User: The target is the RNA polymerase subunit sigma-70 from Bacteroidota, though the chain used here may be only one domain of it. The binder is a 72-residue minibinder with three helices. Here are the two sequences.
Target: MSQAEDILLVSQVNLFGRRRAFDTLVRKYQGPVRRLLMGLTAGDRELSADIAQDTFLKAWMYIGTYKATAKFQTWLFSIAYNVFYDYMNLCKKHSHEDIDAKEYFLTNDDASGVEKNIDLYRALEKIRPEQRTAIVLFYLEGQKQDHIARIMGIPLSTVKTHISRGKEQLAKLLKR
Starting binder: MSLREKVKRVFNLAKDELKRRGISEEDIEYFKEIFLYFTIKKFKDFLEDMDFSELKQLIKYALKIAINLNKI

Structure prediction before any mutation:
């Protein structure tokens, strides 16, 4: 039962406010959440850390609403996606002047092993956020498509379209 | 009374409520074995300080969550 640990920890938080139980959930899921966010932010370590911190703050605030209609990781990833999406919408309002600065920074990275990751992140950055998210969840995080639909709050058919179109764009970008 | 005996007694008290909710005896026994084994082995340090009332609340709550996740 891979979920028994999460169930017991969540129950202790909800019934008794046991902070150590929540801290255990953070230690368990901080790596997976940060890895997801590195994919979603296309390699932005500082932004990923900020979004991860906000994710766990919101998880603490809302853990009483976890209805167990999905696994805890799926629920947590949906919070992470929502925080990321809200941040991207805020950045759209602000980032009209800053878009060129980001592109310039990314094109100047030349470290060897990091160079392979940077090519992937540069490609991911150029894909629409919804398609990028579906690609990261499906190919990098190994999520089933019905779980992706639940994480993103969209129909399964839309998840399939995002994966198909994102895969086409990623292939074009990486072959160039 | 050992933690194992406390948990087993609490589960047996919750069992009647689960039966009244229409959950099969086979599913109840399945969750009992897996859930008790994991909770006792993995979380002994968290559980040993709980009194019987707290442990009863915890196990009932945790079983409700487990049933919802498995759509029993």
């Amino acid at each position: 039962m891979s979920q028994a640990e999460d169930i017991l920890l969540v129950s202790q938080v909800n019934l008794f406010g046991r902070r150590r139980a929540f801290d255990t959930l953070v230690r368990k899921y901080q790596g997976p959440v940060r890895r997801l966010l590195m994919g979603l932010t296309a390699g932005d370590r500082e932004l990923s850390a900020d979004i991860a911190q906000d994710t766990f703050l919101k998880a603490w605030m809302y853990i009483g609403t976890y209805k167990a209609t999905a696994k805890f990781q799926t629920w947590l990833f949906s919070i992470a996606y929502n925080v990321f999406y809200d941040y991207m919408n805020l950045c759209k309002k602000h980032s009209h002047e800053d878009i060129d600065a980001k592109e310039y920074f990314l094109t100047n990275d030349d470290a060897s092993g990091v160079e392979k990751n940077i090519d992937l992140y540069r490609a991911l950055e150029k894909i629409r956020p919804e398609q990028r998210t579906a690609i990261v969840l499906f190919y990098l995080e190994g999520q089933k498509q019905d779980h992706i639909a639940r994480i993103m709050g969209i129909p399964l058919s839309t998840v399939k379209t995002h994966i198909s179109r994102g895969k086409e764009q990623l292939a074009k970008l990486l072959k160039r | 009374m050992s933690l194992r005996e406390k948990v087993k007694r609490v589960f047996n008290l919750a069992k009647d409520e689960l039966k009244r909710r229409g959950i099969s005896e086979e599913d109840i026994e399945y969750f009992k074995e897996i859930f008790l084994y994991f909770t006792i082995k993995k979380f002994k340090d968290f559980l040993e300080d709980m009194d019987f009332s707290e442990l009863k609340q915890l196990i009932k709550y945790a079983l409700k969550i487990a049933i919802n996740l498995n759509k029993i």
Which part of the target is in play?

Advisor: Sigma factors guide bacterial RNA polymerase to promoters. The site here is mostly helical, running from the target's Gln3 to Thr24, with a loop from Tyr66 to Lys71 beside it. It mixes greasy residues (Ile7, Leu8, Leu9, Leu15, Phe16) with charged ones (Glu5, Arg18, Arg20). Everything we discuss, structures and outcomes alike, is computed; none of it has been measured. The starting binder has no reliably predicted placement, so its contacts can't be read.

User: The first candidate carries F38I and T39S, neighbors on the binder's helix 2. Do they reduce predicted binding to the target?

Advisor: No, they increase it, plainly, and this becomes the best design so far. The old contacts are unknown. In the new model, the binder's Ile38 sits against the target's Met1, Glu5 and Leu8, while Ser39 only grazes Leu8. A greasy side chain plausibly suits Leu8, but the two substitutions aren't separated.

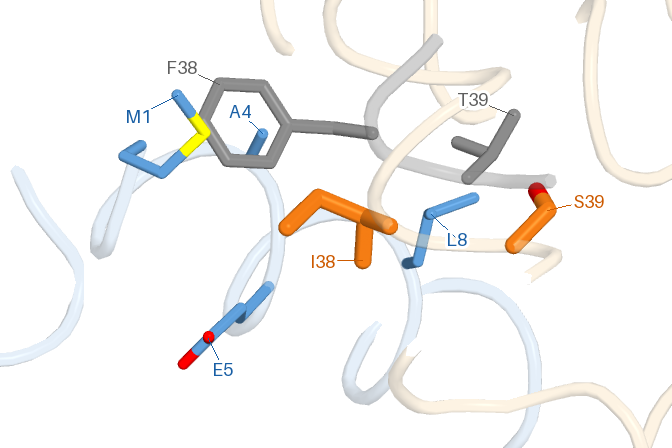
The binder's F38I and T39S, with the old side chains in gray, the new ones in orange and the target's Met1, Ala4, Glu5 and Leu8 in blue. In every panel, a dashed line is a polar contact in that particular model; the text goes by what most predictions agree on, which may be fewer bonds.

User: Next is F46L, in the loop between helices 2 and 3. Phe46 lies against the target's Arg20 and Ala21, and its backbone hydrogen-bonds to Arg18. Does the substitution leave predicted binding intact?

Advisor: Yes, and it improves it, so F46L is carried forward. Leu46 keeps the backbone bond and the contact with Arg20 but loses Ala21. Elsewhere, the binder's Ile38 gains Ala4 and Asp49 gains a salt bridge with Arg18, while Leu58 loses Phe16 and Tyr61 loses a hydrogen bond to Asn14. With gains and losses mixed, the contacts don't clearly explain the improvement.

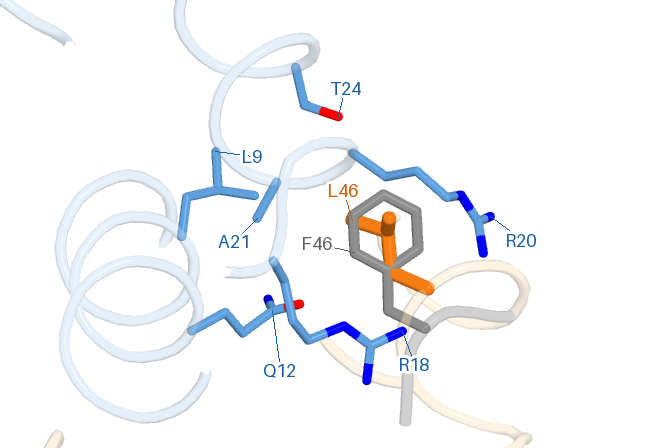
The binder's F46L beside the target's Leu9, Gln12, Arg18, Arg20, Ala21 and Thr24.

User: Now three substitutions on helix 3: L58Y, Y61F and A66T. Leu58 touches the target's Ser11 and Gln12, Tyr61 touches Ser11 and Leu15, and Ala66 grazes Ile7. What do they do to the predicted strength of the complex?

Advisor: They weaken it greatly, and the best design so far stays as it was. The model no longer places the binder reliably, so there are no new contacts to read. Tyrosine's extra bulk at 58 may be hard to fit, but any of the three could be responsible.

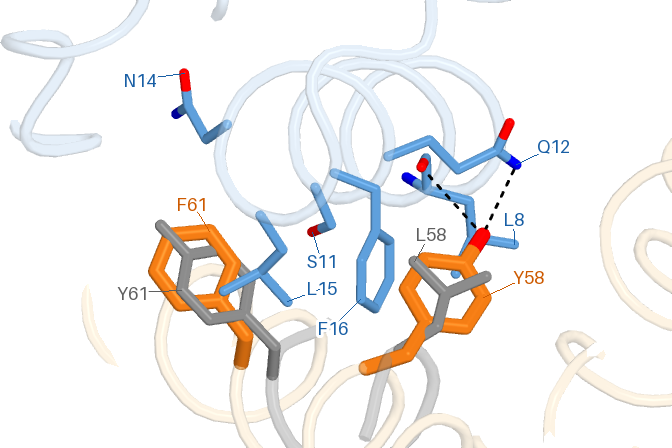
The binder's L58Y and Y61F near the target's Leu8, Ser11, Gln12, Asn14, Leu15 and Phe16.

User: Another candidate pairs L58Q with A66T, again replacing the leucine against Ser11 and Gln12 and the alanine near Ile7. Is predicted binding worse or better?

Advisor: Much worse, and it is not adopted. Again the placement is lost. Glutamine is polar where leucine was greasy, which may cost contact, but A66T is present here too, so position 58 can't take the blame alone.

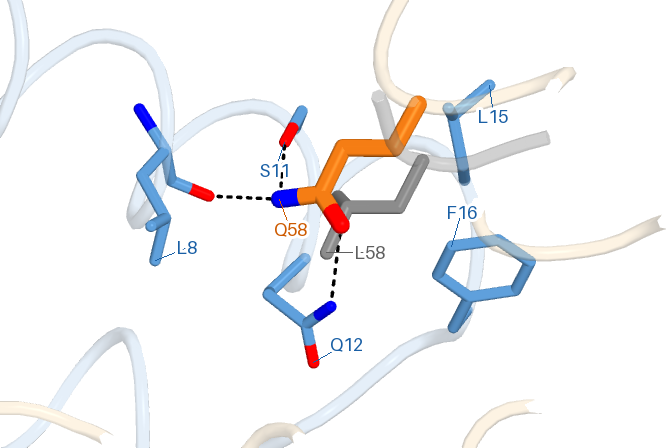
The binder's L58Q near the target's Leu8, Ser11, Gln12, Leu15 and Phe16.

User: Consider K8E on helix 1, L47F in the loop and I65L on helix 3. Lys8 has no steady contact, Leu47 grazes the target's Gln12, and Ile65 touches Ile7 and Ala68. Do they reduce predicted binding?

Advisor: No, they increase it, and all three are carried forward in the new best design so far. Phe47 now lies firmly against Gln12, and Leu65 adds Lys67 to its contacts. Glu8 still touches nothing steadily. Nearby, Glu54 gains a salt bridge with Arg18, Phe43 trades Leu8 for Thr24, and the backbone bond of Leu46 moves from Arg18 to Gln12. Phenylalanine's larger surface may help at 47, though no single substitution can be credited.

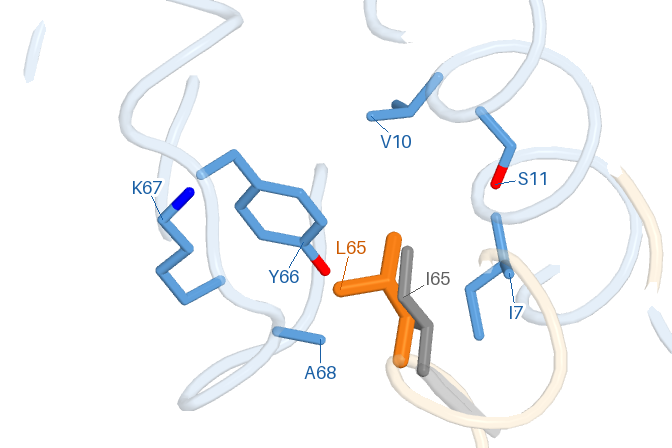
The binder's I65L near the target's Ile7, Val10, Ser11, Tyr66, Lys67 and Ala68.

User: On helix 3, try E54K, Y61S and L69N. Glu54 touches Phe16 and pairs with Arg18. Tyr61 touches Ser11, Asn14 and Leu15, with a hydrogen bond to Asn14. Leu69 covers Gln3, Ala68, Ala70 and Lys71, and shares a backbone-to-backbone hydrogen bond with Ala68. Does this leave predicted binding intact?

Advisor: No, it impairs it severely, and the best design so far is unchanged. No reliable placement remains. Lysine at 54 would bring positive charge toward Arg18, a likely problem, but the other two substitutions remove greasy surface as well, and the candidate can't separate them.

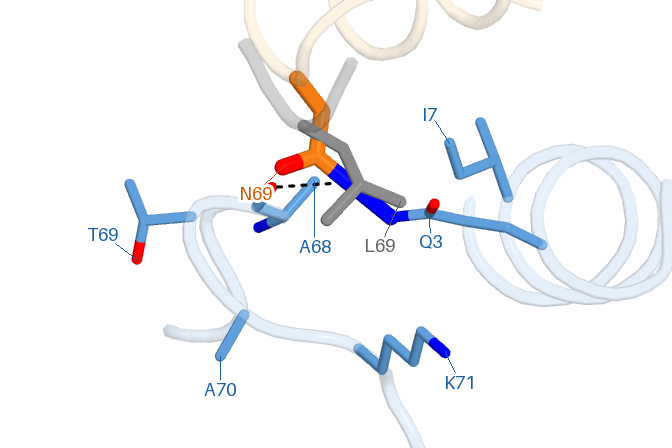
The binder's L69N near the target's Gln3, Ile7, Ala68, Thr69, Ala70 and Lys71.

User: What do D45W, in the loop, and Y61Q, on helix 3, do to the predicted strength of the complex? Asp45 makes a salt bridge with Arg20, and Tyr61 has the contacts you just heard.

Advisor: They weaken it, so neither is kept. Trp45 lies against Arg20 but cannot form the salt bridge. Gln61 keeps Ser11 and Leu15 but loses Asn14. The loop shifts too: Phe47 leaves Gln12, and Leu46 leaves Arg20. Losing a negative charge beside an arginine is a plausible cost, with Y61Q a possible contributor.

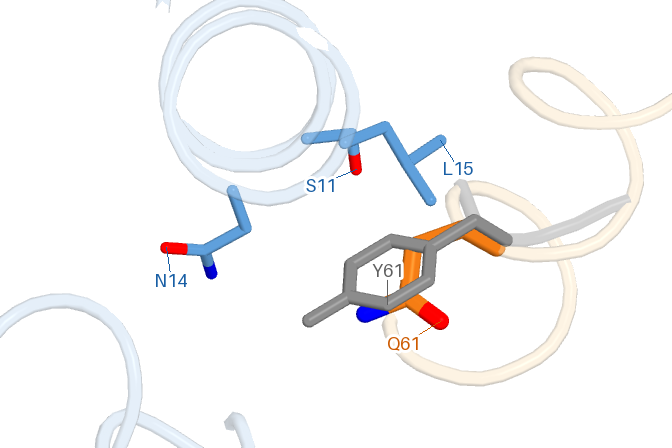
The binder's Y61Q near the target's Ser11, Asn14 and Leu15.

User: A single loop substitution, D49E. Asp49 has no steady contact in the best design so far. Is predicted binding worse or better?

Advisor: Neither; it is about the same, and the best design so far stands. Glu49 has no steady contact either, though Gln57 drops its contact with Phe16. The charge is unchanged and the position is off the interface, which fits a neutral result.

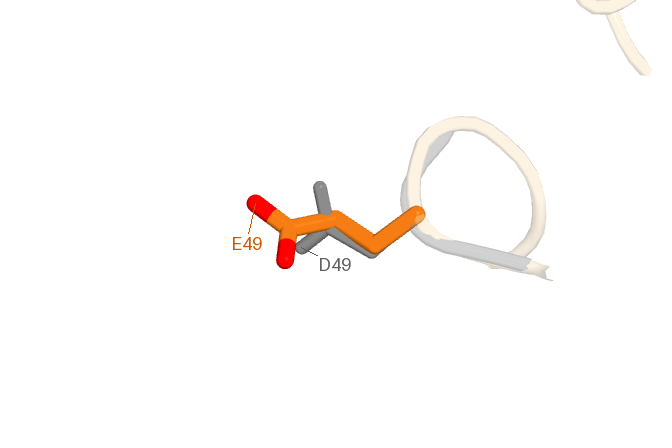
The binder's D49E, with no target residue close enough to be drawn.

User: Now N68L, alone, on helix 3. The side chain of Asn68 hydrogen-bonds to the backbone of the target's Lys67 and rests on Ala68. Does the substitution reduce predicted binding?

Advisor: Yes, it reduces it, and Asn68 stays. Leu68 only grazes Lys67 and Ala68, and neighboring Leu65 loses Lys67. Leucine's side chain can't hydrogen-bond, which probably accounts for much of the loss.

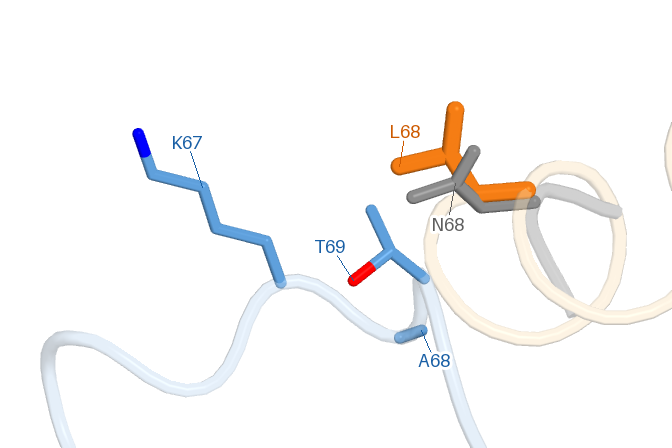
The binder's N68L near the target's Lys67, Ala68 and Thr69.

User: A62E is also alone on helix 3, where Ala62 lightly touches Ile7, Leu8 and Ser11. Does it leave predicted binding intact?

Advisor: No, it impairs it badly, and the best design so far keeps Ala62. Glu62 actually presses more closely on Ile7 and Leu8, and Leu69 loses Gln3. More contact isn't better contact: a charged side chain against greasy residues is likely unfavorable.

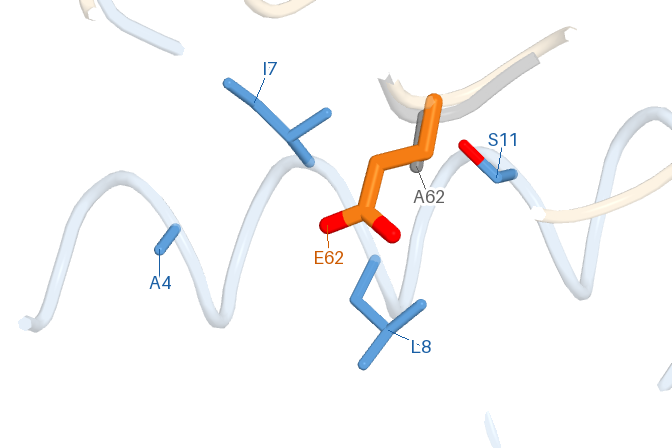
The binder's A62E near the target's Ala4, Ile7, Leu8 and Ser11.

User: Take K41N on helix 2 with L58V on helix 3. Lys41 touches nothing steadily, while Leu58 lies against Ser11, Gln12, Leu15 and Phe16. What happens to the predicted strength of the complex?

Advisor: Nothing notable, so the best design so far remains. Val58 keeps Gln12, Leu15 and Phe16 and gives up Ser11; Asn41 is still out of contact. Valine is smaller but still greasy, which may be why it is tolerated.

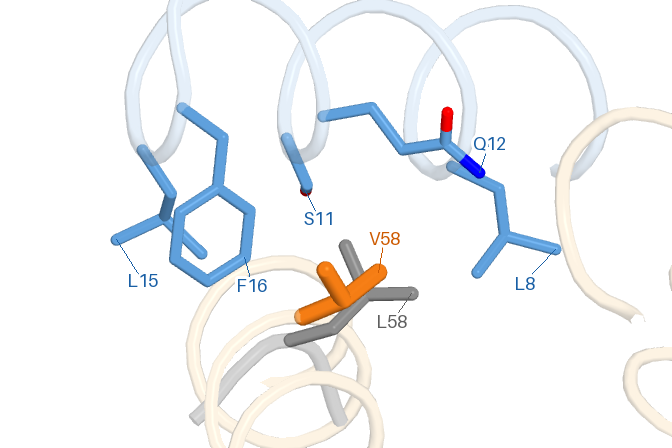
The binder's L58V near the target's Leu8, Ser11, Gln12, Leu15 and Phe16.

User: With F43L in the loop, is predicted binding worse or better? Phe43 reaches Glu5, Leu9 and Thr24.

Advisor: Neither; it is roughly unchanged, and Phe43 is retained. Leu43 keeps only Leu9, while Phe47 picks up Leu8 and Leu46 gains a backbone bond to Arg18. A greasy side chain against Leu9 may be enough here, aromatic or not.

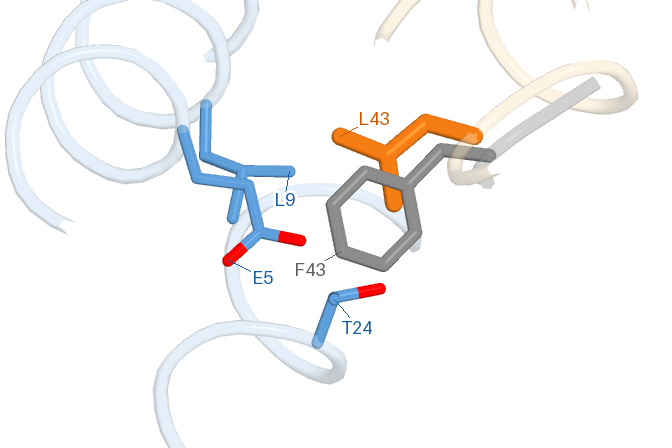
The binder's F43L near the target's Glu5, Leu9 and Thr24.

User: The next candidate combines L46E in the loop with E54K and L69D on helix 3. Leu46 touches Arg20 and Ala21 and has its backbone bond to Gln12; Glu54 and Leu69 are as described before. Do these reduce predicted binding?

Advisor: Yes, drastically, and none is adopted. Glu46 merely grazes Arg18. Lys54 still touches Phe16 but now sits near Arg18 with the same charge. Asp69 touches Ala68 and Thr69, losing Gln3, Ala70, Lys71 and the backbone bond. Repulsion at 54 is one likely cost, but the three can't be told apart.

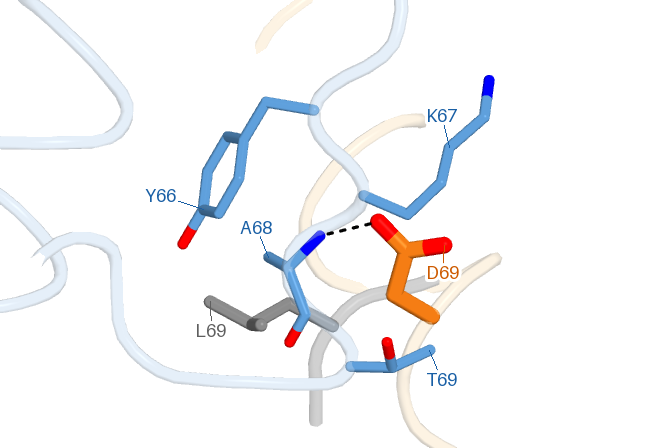
The binder's L69D near the target's Tyr66, Lys67, Ala68 and Thr69, with the old binder laid onto the new pose.

User: Then Y30K on helix 2, M50L in the loop and A66I on helix 3. Tyr30 has no steady contact, Met50 touches Phe16, and Ala66 grazes Ile7. Do they leave predicted binding intact?

Advisor: Yes, essentially untouched, with no new best. Leu50 still meets Phe16, Ile66 sits more fully on Ile7, and Lys30 stays out of contact. Leu69 also gains Ile7, but Glu54 loses its salt bridge with Arg18, Gln57 loses Phe16, and Asn68 loses Ala68. Gains and losses may offset one another.

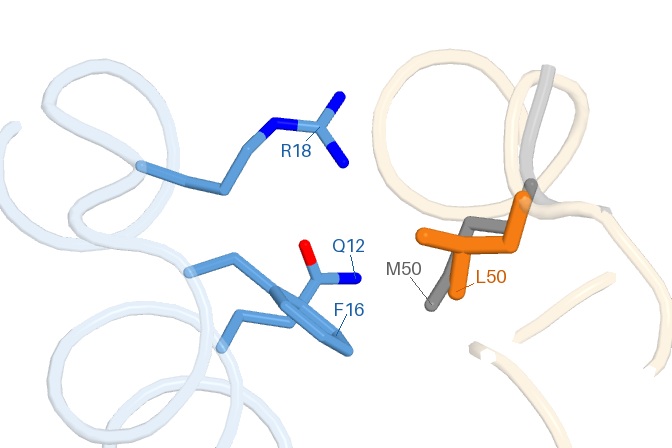
The binder's M50L near the target's Gln12, Phe16 and Arg18.

User: What do L13E on helix 1, M50L again, and S53D on helix 3 do to the predicted strength? Leu13 and Ser53 have no steady contacts, and Met50 touches Phe16.

Advisor: Nothing notable, so the best design so far holds its place. Leu50 keeps Phe16, and Glu13 and Asp53 remain out of contact. Arg18 loses its salt bridge with Glu54 but gains one with Asp49, so one acidic partner may be standing in for another.

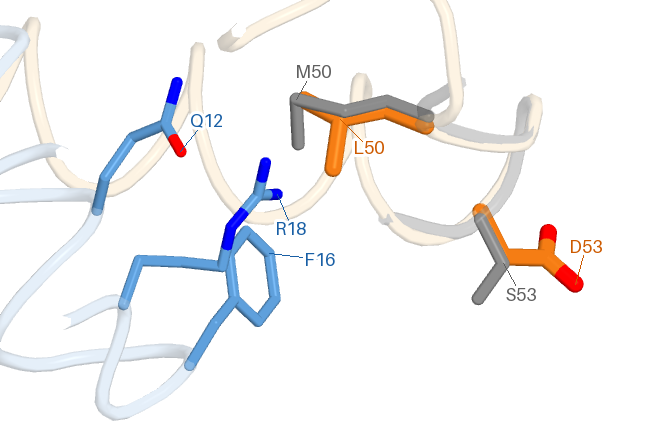
The binder's M50L and S53D near the target's Gln12, Phe16 and Arg18.

User: Is predicted binding worse or better with K15R on helix 1 plus A66I and N70L on helix 3? Only Ala66 is near the target, grazing Ile7.

Advisor: Neither; it is about level, and the best design so far is kept. Ile66 rests on Ile7, while Arg15 and Leu70 make no steady contact. Phe47 and Leu58 both gain Leu8. The added greasy contact brings no clear predicted benefit, and the contacts don't say why.

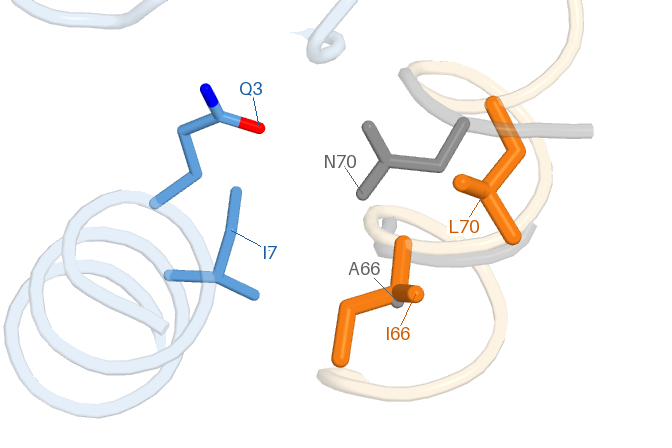
The binder's A66I and N70L near the target's Gln3 and Ile7.

User: Consider I34D on helix 2 with A62G on helix 3. Ile34 grazes Ala4; Ala62 lightly touches Ile7, Leu8 and Ser11. Do they reduce predicted binding?

Advisor: No, binding is predicted to hold at about the same level, and neither is carried forward. Asp34 sits against Ala4, Gly62 still grazes Ile7 and Ser11, and Leu58 loses Phe16. Glycine adds no bulk or charge at 62, which may be why it is tolerated.

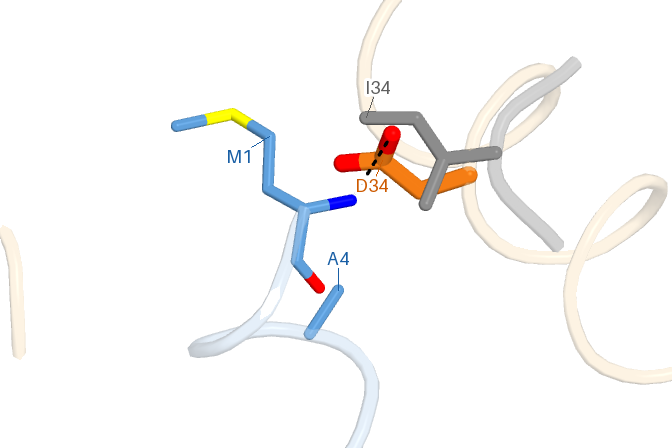
The binder's I34D near the target's Met1 and Ala4.

User: Which design is best overall, then?

Advisor: The one that took up K8E, L47F and I65L, on top of F38I, T39S and F46L. It is predicted to be far better than the start, with a confidently modelled interface.
Final binder: MSLREKVERVFNLAKDELKRRGISEEDIEYFKEIFLYISIKKFKDLFEDMDFSELKQLIKYALKLAINLNKI

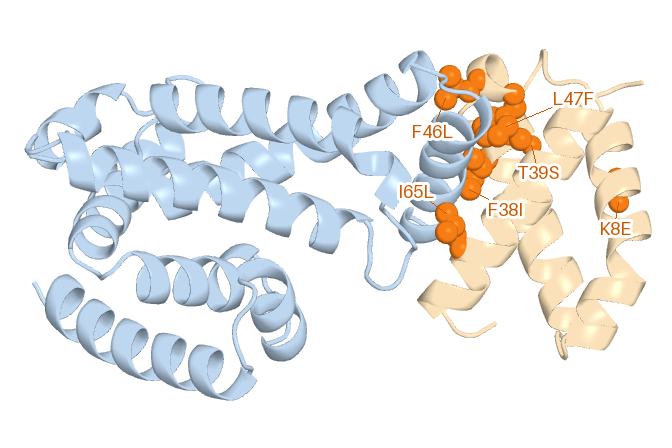
The whole final complex, with the target in pale blue, the binder in pale orange and the side chains that differ from the start as orange spheres.

User: So what does this target want from a binder?

Advisor: The predictions favor a greasy helix 3 with a few well-placed polar groups. Position 58 suits leucine or valine against Gln12, Leu15 and Phe16; tyrosine and glutamine appear only in failed combinations. Position 62 should stay small, as alanine or glycine, and glutamate is the clearest thing to avoid. Leucine serves at 65 against Ile7, and asparagine at 68 for Lys67's backbone. Keeping Leu69 and Tyr61 looks prudent, though their replacements were never tested alone.

In the loop, leucine at 46 is favored over phenylalanine. Phe47 covers Gln12, position 43 accepts phenylalanine or leucine, and position 50 accepts methionine or leucine against Phe16. On helix 2, Ile38 covers Ala4 and Leu8.

For charge, the target's arginines favor acidic partners: Asp45 for Arg20 and Glu54 for Arg18. Lysine at 54 is best avoided, although it was only tried in company, and the Glu54 salt bridge itself can disappear without a clear predicted loss. Positions without steady contact, such as 49, tolerate change but offer little to gain.